# Reshaping a minibinder against a thiamine pyrophosphate enzyme domain

A methionine lies at the heart of this site, offering a flexible, nonpolar side chain from a helix that also carries a tyrosine, an arginine and leucines. The target is a thiamine pyrophosphate enzyme N-terminal TPP-binding domain-containing protein from Pseudomonadota, and its sequence here may cover just one domain. Every structure and binding effect below is computed, and would take experiments to confirm.

Target sequence: MAALRRKRKGSDLLVRGLEEHGVKDIFSIPGEETLDLLESLRNSRIKFVTTRTEWGGSLMAANYGRLTGRPGVSLATVGPGVLNFSNGAGYALVCGMPLLMIAGQKAIKSRGQAGFQRVDAVAMMKPLTKLAIQITATEMIVPTLREAIRVTQEGKPGPVFLELPEDIAAEKCEEEV

Starting minibinder, 76 residues: RSVRLALESVEDAEILYDFLEPLSEYGLDILVSESGKIVTVKAKQGEMSDETAFSVKMFSFTHMMELGKPIRELPN

Predicted structure:
Amino acid sequence: MAALRRKRKGSDLLVRGLEEHGVKDIFSIPGEETLDLLESLRNSRIKFVTTRTEWGGSLMAANYGRLTGRPGVSLATVGPGVLNFSNGAGYALVCGMPLLMIAGQKAIKSRGQAGFQRVDAVAMMKPLTKLAIQITATEMIVPTLREAIRVTQEGKPGPVFLELPEDIAAEKCEEEV
Amino acid sequence: RSVRLALESVEDAEILYDFLEPLSEYGLDILVSESGKIVTVKAKQGEMSDETAFSVKMFSFTHMMELGKPIRELPN
Repeated sequence: MAALRRKRKGSDLLVRGLEEHGVKDIFSIPGEETLDLLESLRNSRIKFVTTRTEWGGSLMAANYGRLTGRPGVSLATVGPGVLNFSNGAGYALVCGMPLLMIAGQKAIKSRGQAGFQRVDAVAMMKPLTKLAIQITATEMIVPTLREAIRVTQEGKPGPVFLELPEDIAAEKCEEEV
Repeated sequence: RSVRLALESVEDAEILYDFLEPLSEYGLDILVSESGKIVTVKAKQGEMSDETAFSVKMFSFTHMMELGKPIRELPN
């Protein structure tokens, strides 16, 4: 097949996947930890609804999900941002609201350091969600996102947590057009 | 049943209306009172469920409170 080849980064695949699943709004603090993701969002049709806290963003996203029947989407920063998601996640789990939470993470290739980098956000979020997954390769992005969106809505609607490490978000990959 | 939300100014109610207006694609009507200070949300068909009413309130309250703009629900 003769096709034009364009290099995209992992965050572009994620944002394109969100658009293809009908996501129109993301409720989030404008954060610096997700520069690649923010760039990809700027180039998309997804509306960035600015919030003051991750807690407020996750609450707005969860209620949006209930009101629209589509998953509400919220973003968080690495570290403290994940802790602030716990209230929204618990709320969505108990009340049955479709919520997709996406957080950044330090690059997978970085050496582990003592302290905060050792916090396993996926493990922290697992008891508060229907599904919690770290995306560890760019080829996982599209199928994992598809599963995540489906899980928010199937059965009793509820929260799903995805972690996108910064090196995966930045990694260049080929895409045929 | 409907959710009636009072704002302190016409401008604040306009902000809330614009925020809620996209929900009109999802079976809700969003109306503004004659005074311009009350935003009402109701189902286009039938009665709004308690769960939907709660979510409309929380969606609205969270947004306006983060902007520092007072909002309250009026009884039906």

The binder initially uses two helices. On the first, Phe19, Leu23 and Tyr26 rest against the target's Phe27, Leu67 and Thr68, respectively. The second follows the target's helix, placing binder Phe59 and Thr62 against that central methionine, Met60. Each candidate makes substitutions in the best binder so far, called the incumbent.

## Candidate 1: Y26Q and F59L

Together, Y26Q and F59L are predicted to weaken binding. Binder Gln26 still touches target Thr68, as the tyrosine does. However, binder Phe59 spans the target's Phe27, Met60, Asn63, Tyr64 and Leu67, whereas leucine reaches only Met60. The smaller side chain probably underfills this largely hydrophobic patch, though either substitution could contribute. The starting design remains the incumbent.

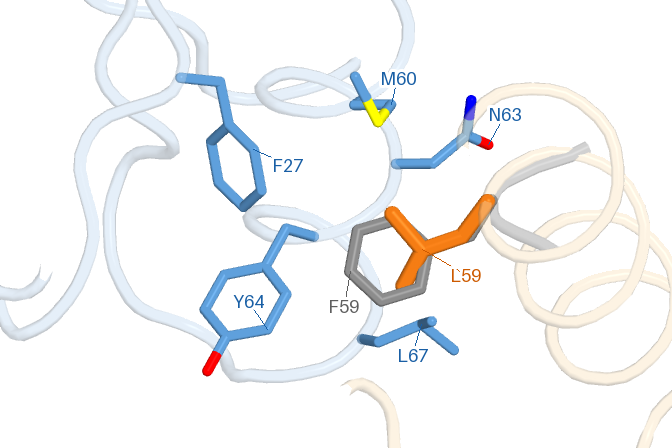
F59L, with the old side chain in gray, the new one in orange and target Phe27, Met60, Asn63, Tyr64 and Leu67 in blue. Throughout, dashed lines are the polar contacts of just the one model drawn; the text counts only contacts that most of the models share.

## Candidate 2: E66T

E66T is computed to be roughly neutral. Glu66, on the binder's second helix, lies against target Thr51 and Arg52, hydrogen-bonding to the Arg52 backbone and to Thr53. Threonine loses the Thr53 bond but keeps the packing and bonds to Arg52 through its own backbone. A smaller polar residue seems adequate beside this loop, but the incumbent stays.

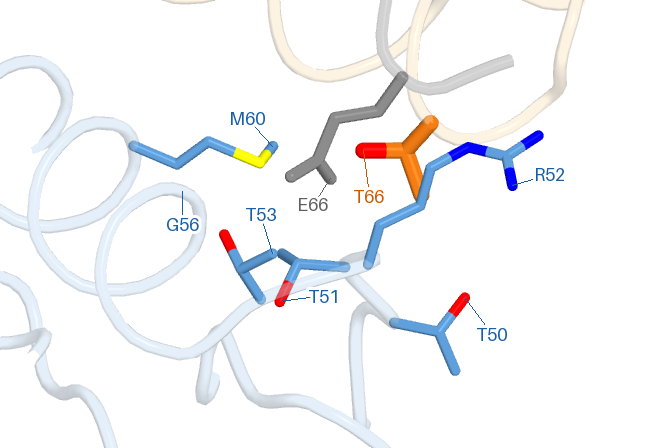
E66T beside target Thr51, Arg52 and Thr53.

## Candidate 3: Y26Q and S55F

Pairing Y26Q with S55F is computed to be strongly unfavorable. No reliable bound arrangement emerges, so only the old contacts offer clues. Binder Ser55 hydrogen-bonds to target Asn63 and nestles against Arg66 and Leu67. Phenylalanine lacks the hydroxyl and may be too bulky there, although the loss of binder Tyr26 could also matter. Neither substitution is kept.

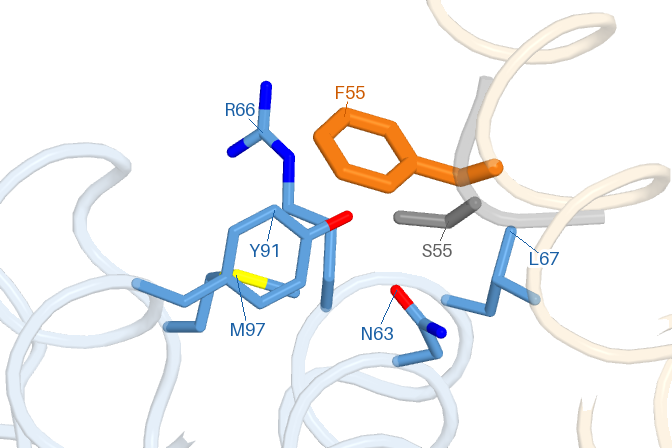
S55F among target Asn63, Arg66 and Leu67.

## Candidate 4: F54E

F54E is predicted to strengthen binding. Phe54, on the binder's second helix, leans on target Tyr91, while the glutamate only grazes target Arg66. Binder Glu51 and Ser55 also stop packing against that arginine. Added contact therefore cannot account for the gain, but a negative charge near the positive arginine might. This candidate becomes the incumbent.

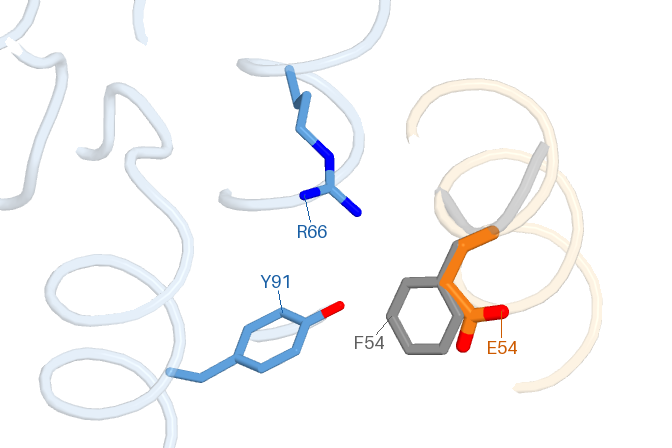
F54E with target Arg66 and Tyr91.

## Candidate 5: E25Q and E66D

With E25Q and E66D, predicted binding is essentially unchanged. On the binder's first helix, Glu25 forms a salt bridge with target Lys24, which glutamine replaces with a hydrogen bond. Binder Asp66 retains the packing and the bonds to target Arg52, but loses those to Thr53. Both conservative substitutions appear to preserve enough polar contact, and neither is carried forward.

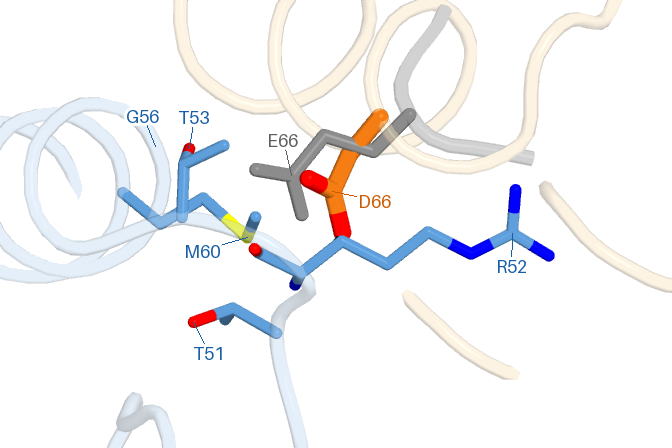
E66D near target Thr51, Arg52, Thr53 and Met60.

## Candidate 6: M58F and L67F

M58F and L67F, both on the binder's second helix, are predicted to weaken binding sharply. Binder Met58 only brushes target Asn63 and Tyr91, whereas Phe58 settles against Tyr91. Binder position 67 loses its faint contact with target Arg52. Binder Glu66 also loses its bonds to target Thr53, but candidate 5 tolerates that, so the contacts leave the large penalty unexplained. The incumbent stands.

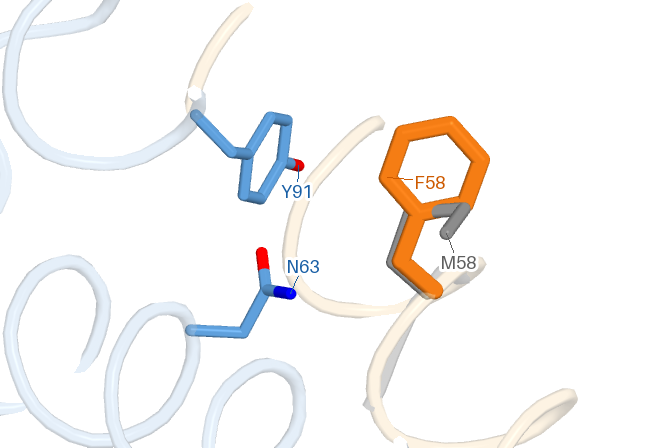
M58F alongside target Asn63 and Tyr91.

## Candidate 7: E54N and F59W

The combination of E54N and F59W is computed to be highly unfavorable. The binder can no longer be placed on the target with confidence. Asparagine removes the charge near target Arg66, and tryptophan may overfill the space between target Phe27 and Tyr64. These possibilities cannot be separated, and both substitutions are dropped.

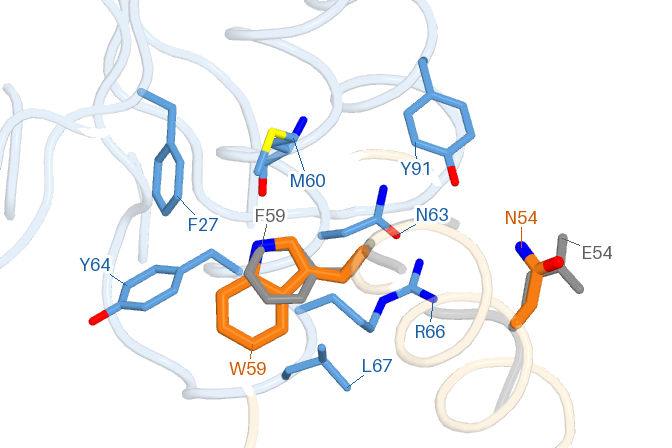
F59W and E54N with target Phe27, Met60, Tyr64, Arg66 and Tyr91.

## Candidate 8: L23A and Y26F

L23A with Y26F is predicted to weaken binding greatly. Again, the modelled complex is too uncertain to interpret. In the incumbent, binder Leu23 touches target Leu67, while binder Tyr26 rests on target Thr68 and hydrogen-bonds to Arg70. Trimming the leucine and removing the tyrosine's hydroxyl may together loosen the first helix's hold. The incumbent is retained.

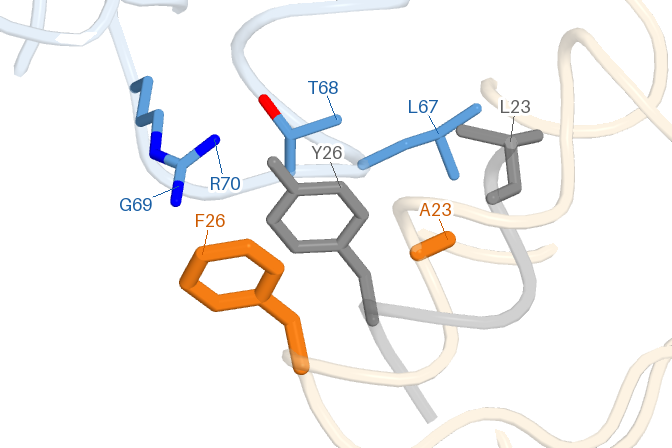
Y26F and L23A near target Leu67, Thr68 and Arg70.

## Candidate 9: E51L and F59Y

Introducing E51L and F59Y is computed to be favorable. Binder Glu51 makes a backbone hydrogen bond to target Arg66, whereas leucine packs against that arginine, plausibly using its hydrocarbon stem. Binder Tyr59 covers the same patch as phenylalanine, with no new hydrogen bond to the target. Neither substitution can be credited alone, and both enter the new incumbent alongside F54E.

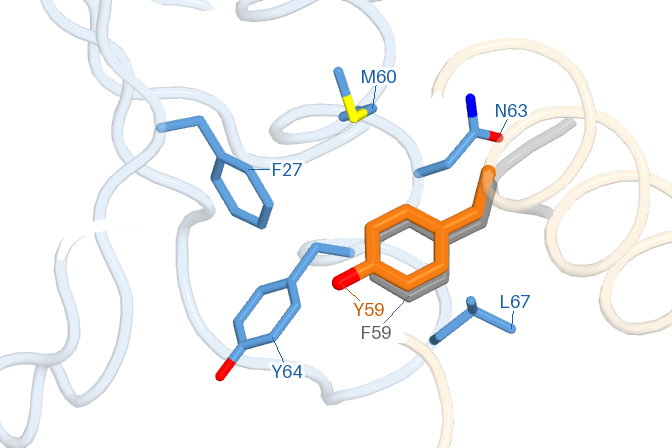
F59Y amid target Phe27, Met60, Asn63, Tyr64 and Leu67.

## Candidate 10: F19L and Y26R

F19L plus Y26R is predicted to weaken binding. Binder Phe19 touches target Phe27, Val49 and Met60, of which leucine keeps only Met60. Binder Arg26 stays against target Thr68 and adds a hydrogen bond to its backbone, but brings a positive charge close to target Arg70. Either lost packing or repulsion could be responsible. The pair is discarded.

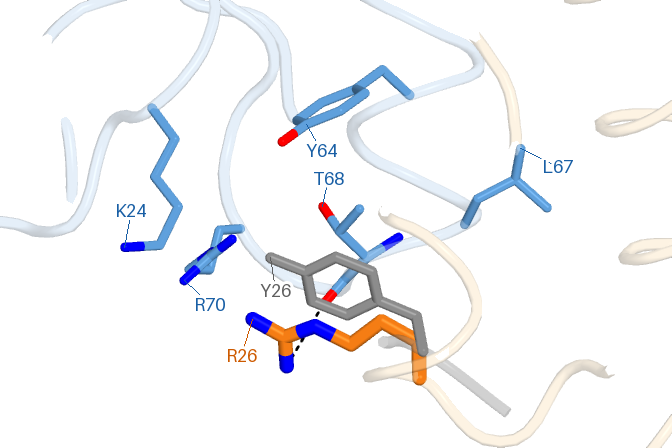
Y26R with target Lys24, Thr68 and Arg70.

## Candidate 11: V56I and E66V

For V56I with E66V, the computed effect is strongly unfavorable. Binder Ile56 contacts target Leu67, as valine does. Binder Val66 touches target Thr51 and keeps its own backbone bond to Arg52, but loses glutamate's other hydrogen bonds to the loop. Binder Thr62 also parts from target Gly56. Since threonine and aspartate are tolerated at binder position 66, polarity may matter more than length, although crowding by Ile56 remains possible. Neither substitution advances.

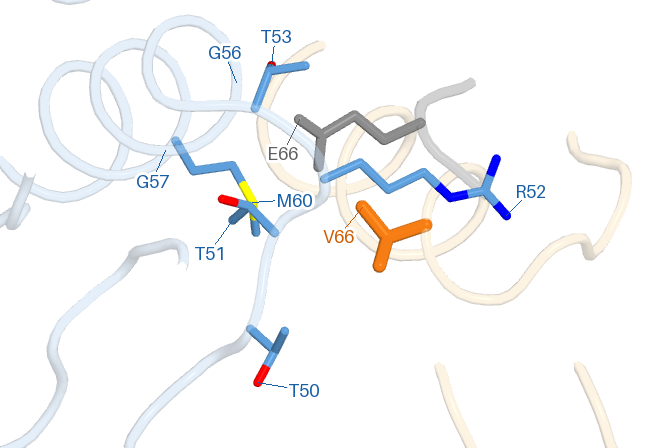
E66V beside target Thr51, Arg52, Thr53 and Gly56.

## Candidate 12: Y26R

On its own, Y26R is predicted to weaken binding substantially. The arginine again bonds to the backbone of target Thr68 and approaches Arg70, and the salt bridge from binder Glu25 to target Lys24 disappears. An extra hydrogen bond apparently cannot offset placing a cation in positive surroundings. This also suggests that Y26R suffices to explain candidate 10. The incumbent keeps Tyr26.

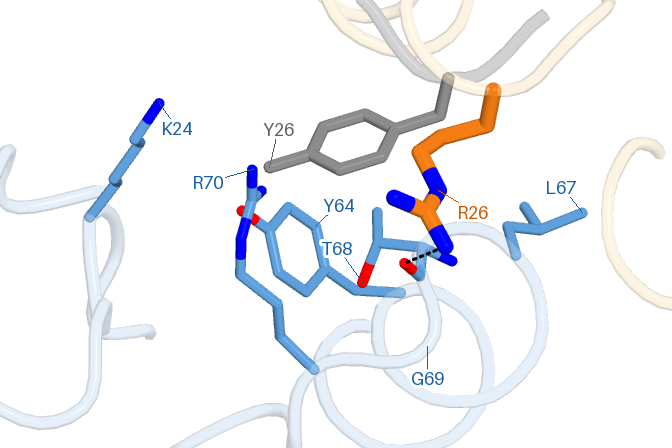
Y26R near target Lys24, Thr68, Gly69 and Arg70.

## Candidate 13: E25K and S55D

E25K and S55D are computed to be very unfavorable together. Reversing the charge at binder position 25 removes its salt bridge to target Lys24 and leaves no lasting contact. Binder Asp55 retains a hydrogen bond to target Asn63 and gains a salt bridge with Arg66. The charge reversal, or the cost of confining a carboxylate in serine's snug position, may outweigh that gain. The incumbent is unchanged.

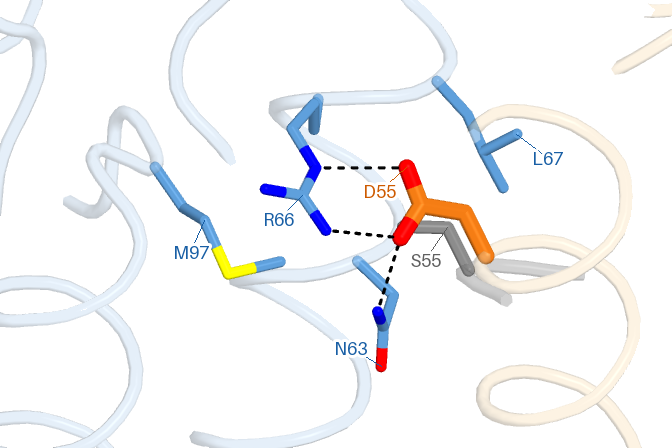
S55D among target Asn63, Arg66, Leu67 and Met97.

## Candidate 14: T62V

T62V leaves predicted binding about where it is. Binder Thr62 sits against target Gly56 and Met60, and the similarly shaped valine keeps both contacts while reaching target Leu59. Compact shape seems more relevant here than the hydroxyl. The incumbent retains threonine.

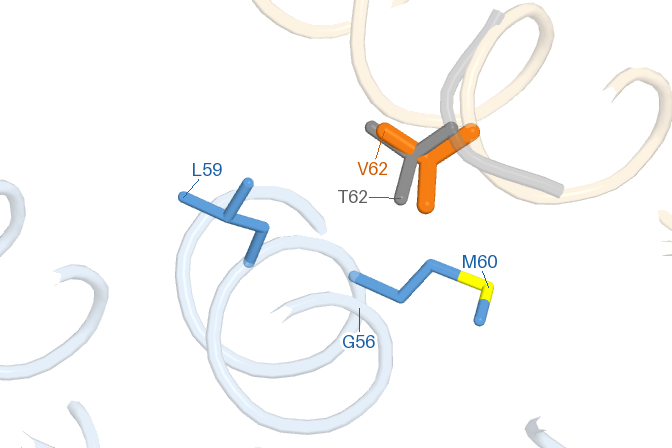
T62V with target Gly56, Leu59 and Met60.

## Candidate 15: E8D and F19L

Combining E8D with F19L is predicted to strengthen binding. Binder position 8 lies in a loop and makes no persistent target contact with either side chain. Binder Leu19 gives up target Phe27 and Val49 but keeps Met60, while binder Leu23 gains contact with target Tyr64. The smaller residue may let the first helix settle differently, although an indirect effect of Asp8 cannot be excluded. Both substitutions join the incumbent.

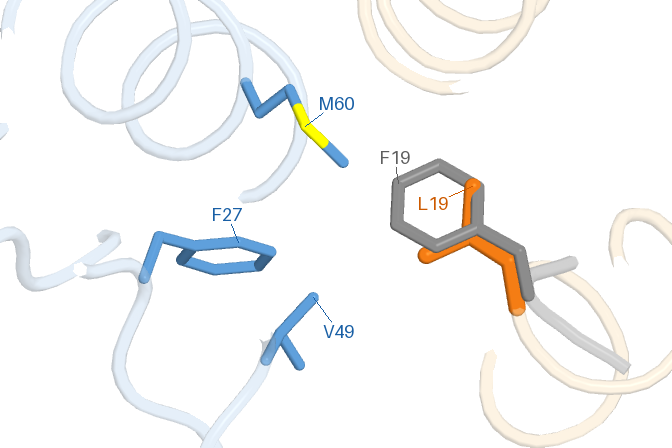
F19L near target Phe27, Val49 and Met60.

## Candidate 16: Y59I

Y59I is computed to be unfavorable. Isoleucine keeps target Met60 and Tyr64 and picks up Asn63, but loses the ring's reach to Phe27 and Leu67. Among other adjustments, binder Leu19 shifts from target Met60 to Val49. As with leucine in candidate 1, a branched aliphatic side chain seems to cover this patch less well than a flat ring. Tyrosine stays.

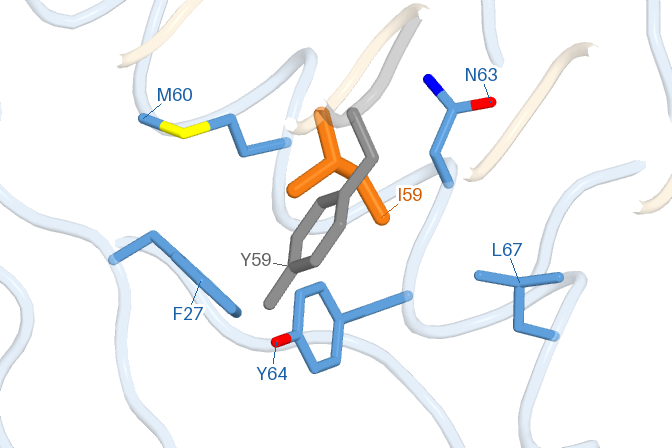
Y59I amid target Phe27, Met60, Asn63, Tyr64 and Leu67.

## Candidate 17: I38V

The computed effect of I38V is negligible. Position 38 belongs to the binder's third strand, where neither isoleucine nor valine consistently touches the target. Removing one methyl group there presumably leaves the interface undisturbed, and the substitution is not adopted.

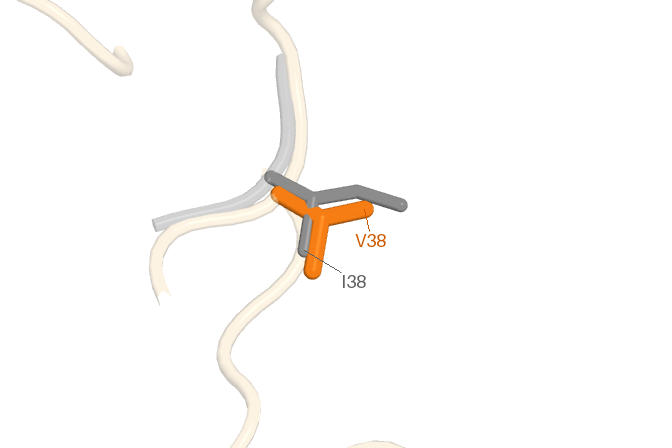
I38V in the binder, with no target residue close enough to be drawn.

## The final design and what the target favors

Candidate 15 is the best design overall. It carries E8D, F19L, E51L, F54E and F59Y, has a confidently modelled interface, and is predicted to bind far better than the starting design.

Final sequence: RSVRLALDSVEDAEILYDLLEPLSEYGLDILVSESGKIVTVKAKQGEMSDLTAESVKMYSFTHMMELGKPIRELPN

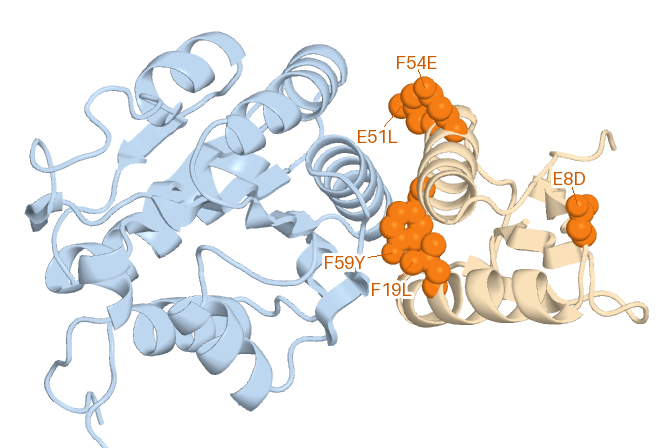
The whole final complex, with the target in pale blue, the binder in pale orange and side chains that differ from the start as orange spheres.

The predictions favor a hydrophobic center built around a single aromatic ring, tyrosine or phenylalanine, at binder position 59, covering target Phe27, Met60, Tyr64 and Leu67. Binder Leu19, Leu23, Val56, Met58 and His63 supply the surrounding packing, with a compact threonine or valine at position 62.

Around that center, they favor complementary polar chemistry. Target Arg66 is met by packing from binder Leu51, a salt bridge from Glu54 and a hydrogen bond from the small Ser55, which also bonds to target Asn63. Binder position 66 suits a polar side chain beside target Arg52 and Thr53. On the binder's first helix, position 25 accepts glutamate or glutamine opposite target Lys24, and position 26 favors tyrosine against target Thr68.

The clearest predicted liabilities in the binder are arginine at 26 and isoleucine at 59, each tested alone. Paired substitutions also caution, less conclusively, against lysine at 25, phenylalanine or aspartate at 55, leucine or tryptophan at 59, and valine at 66.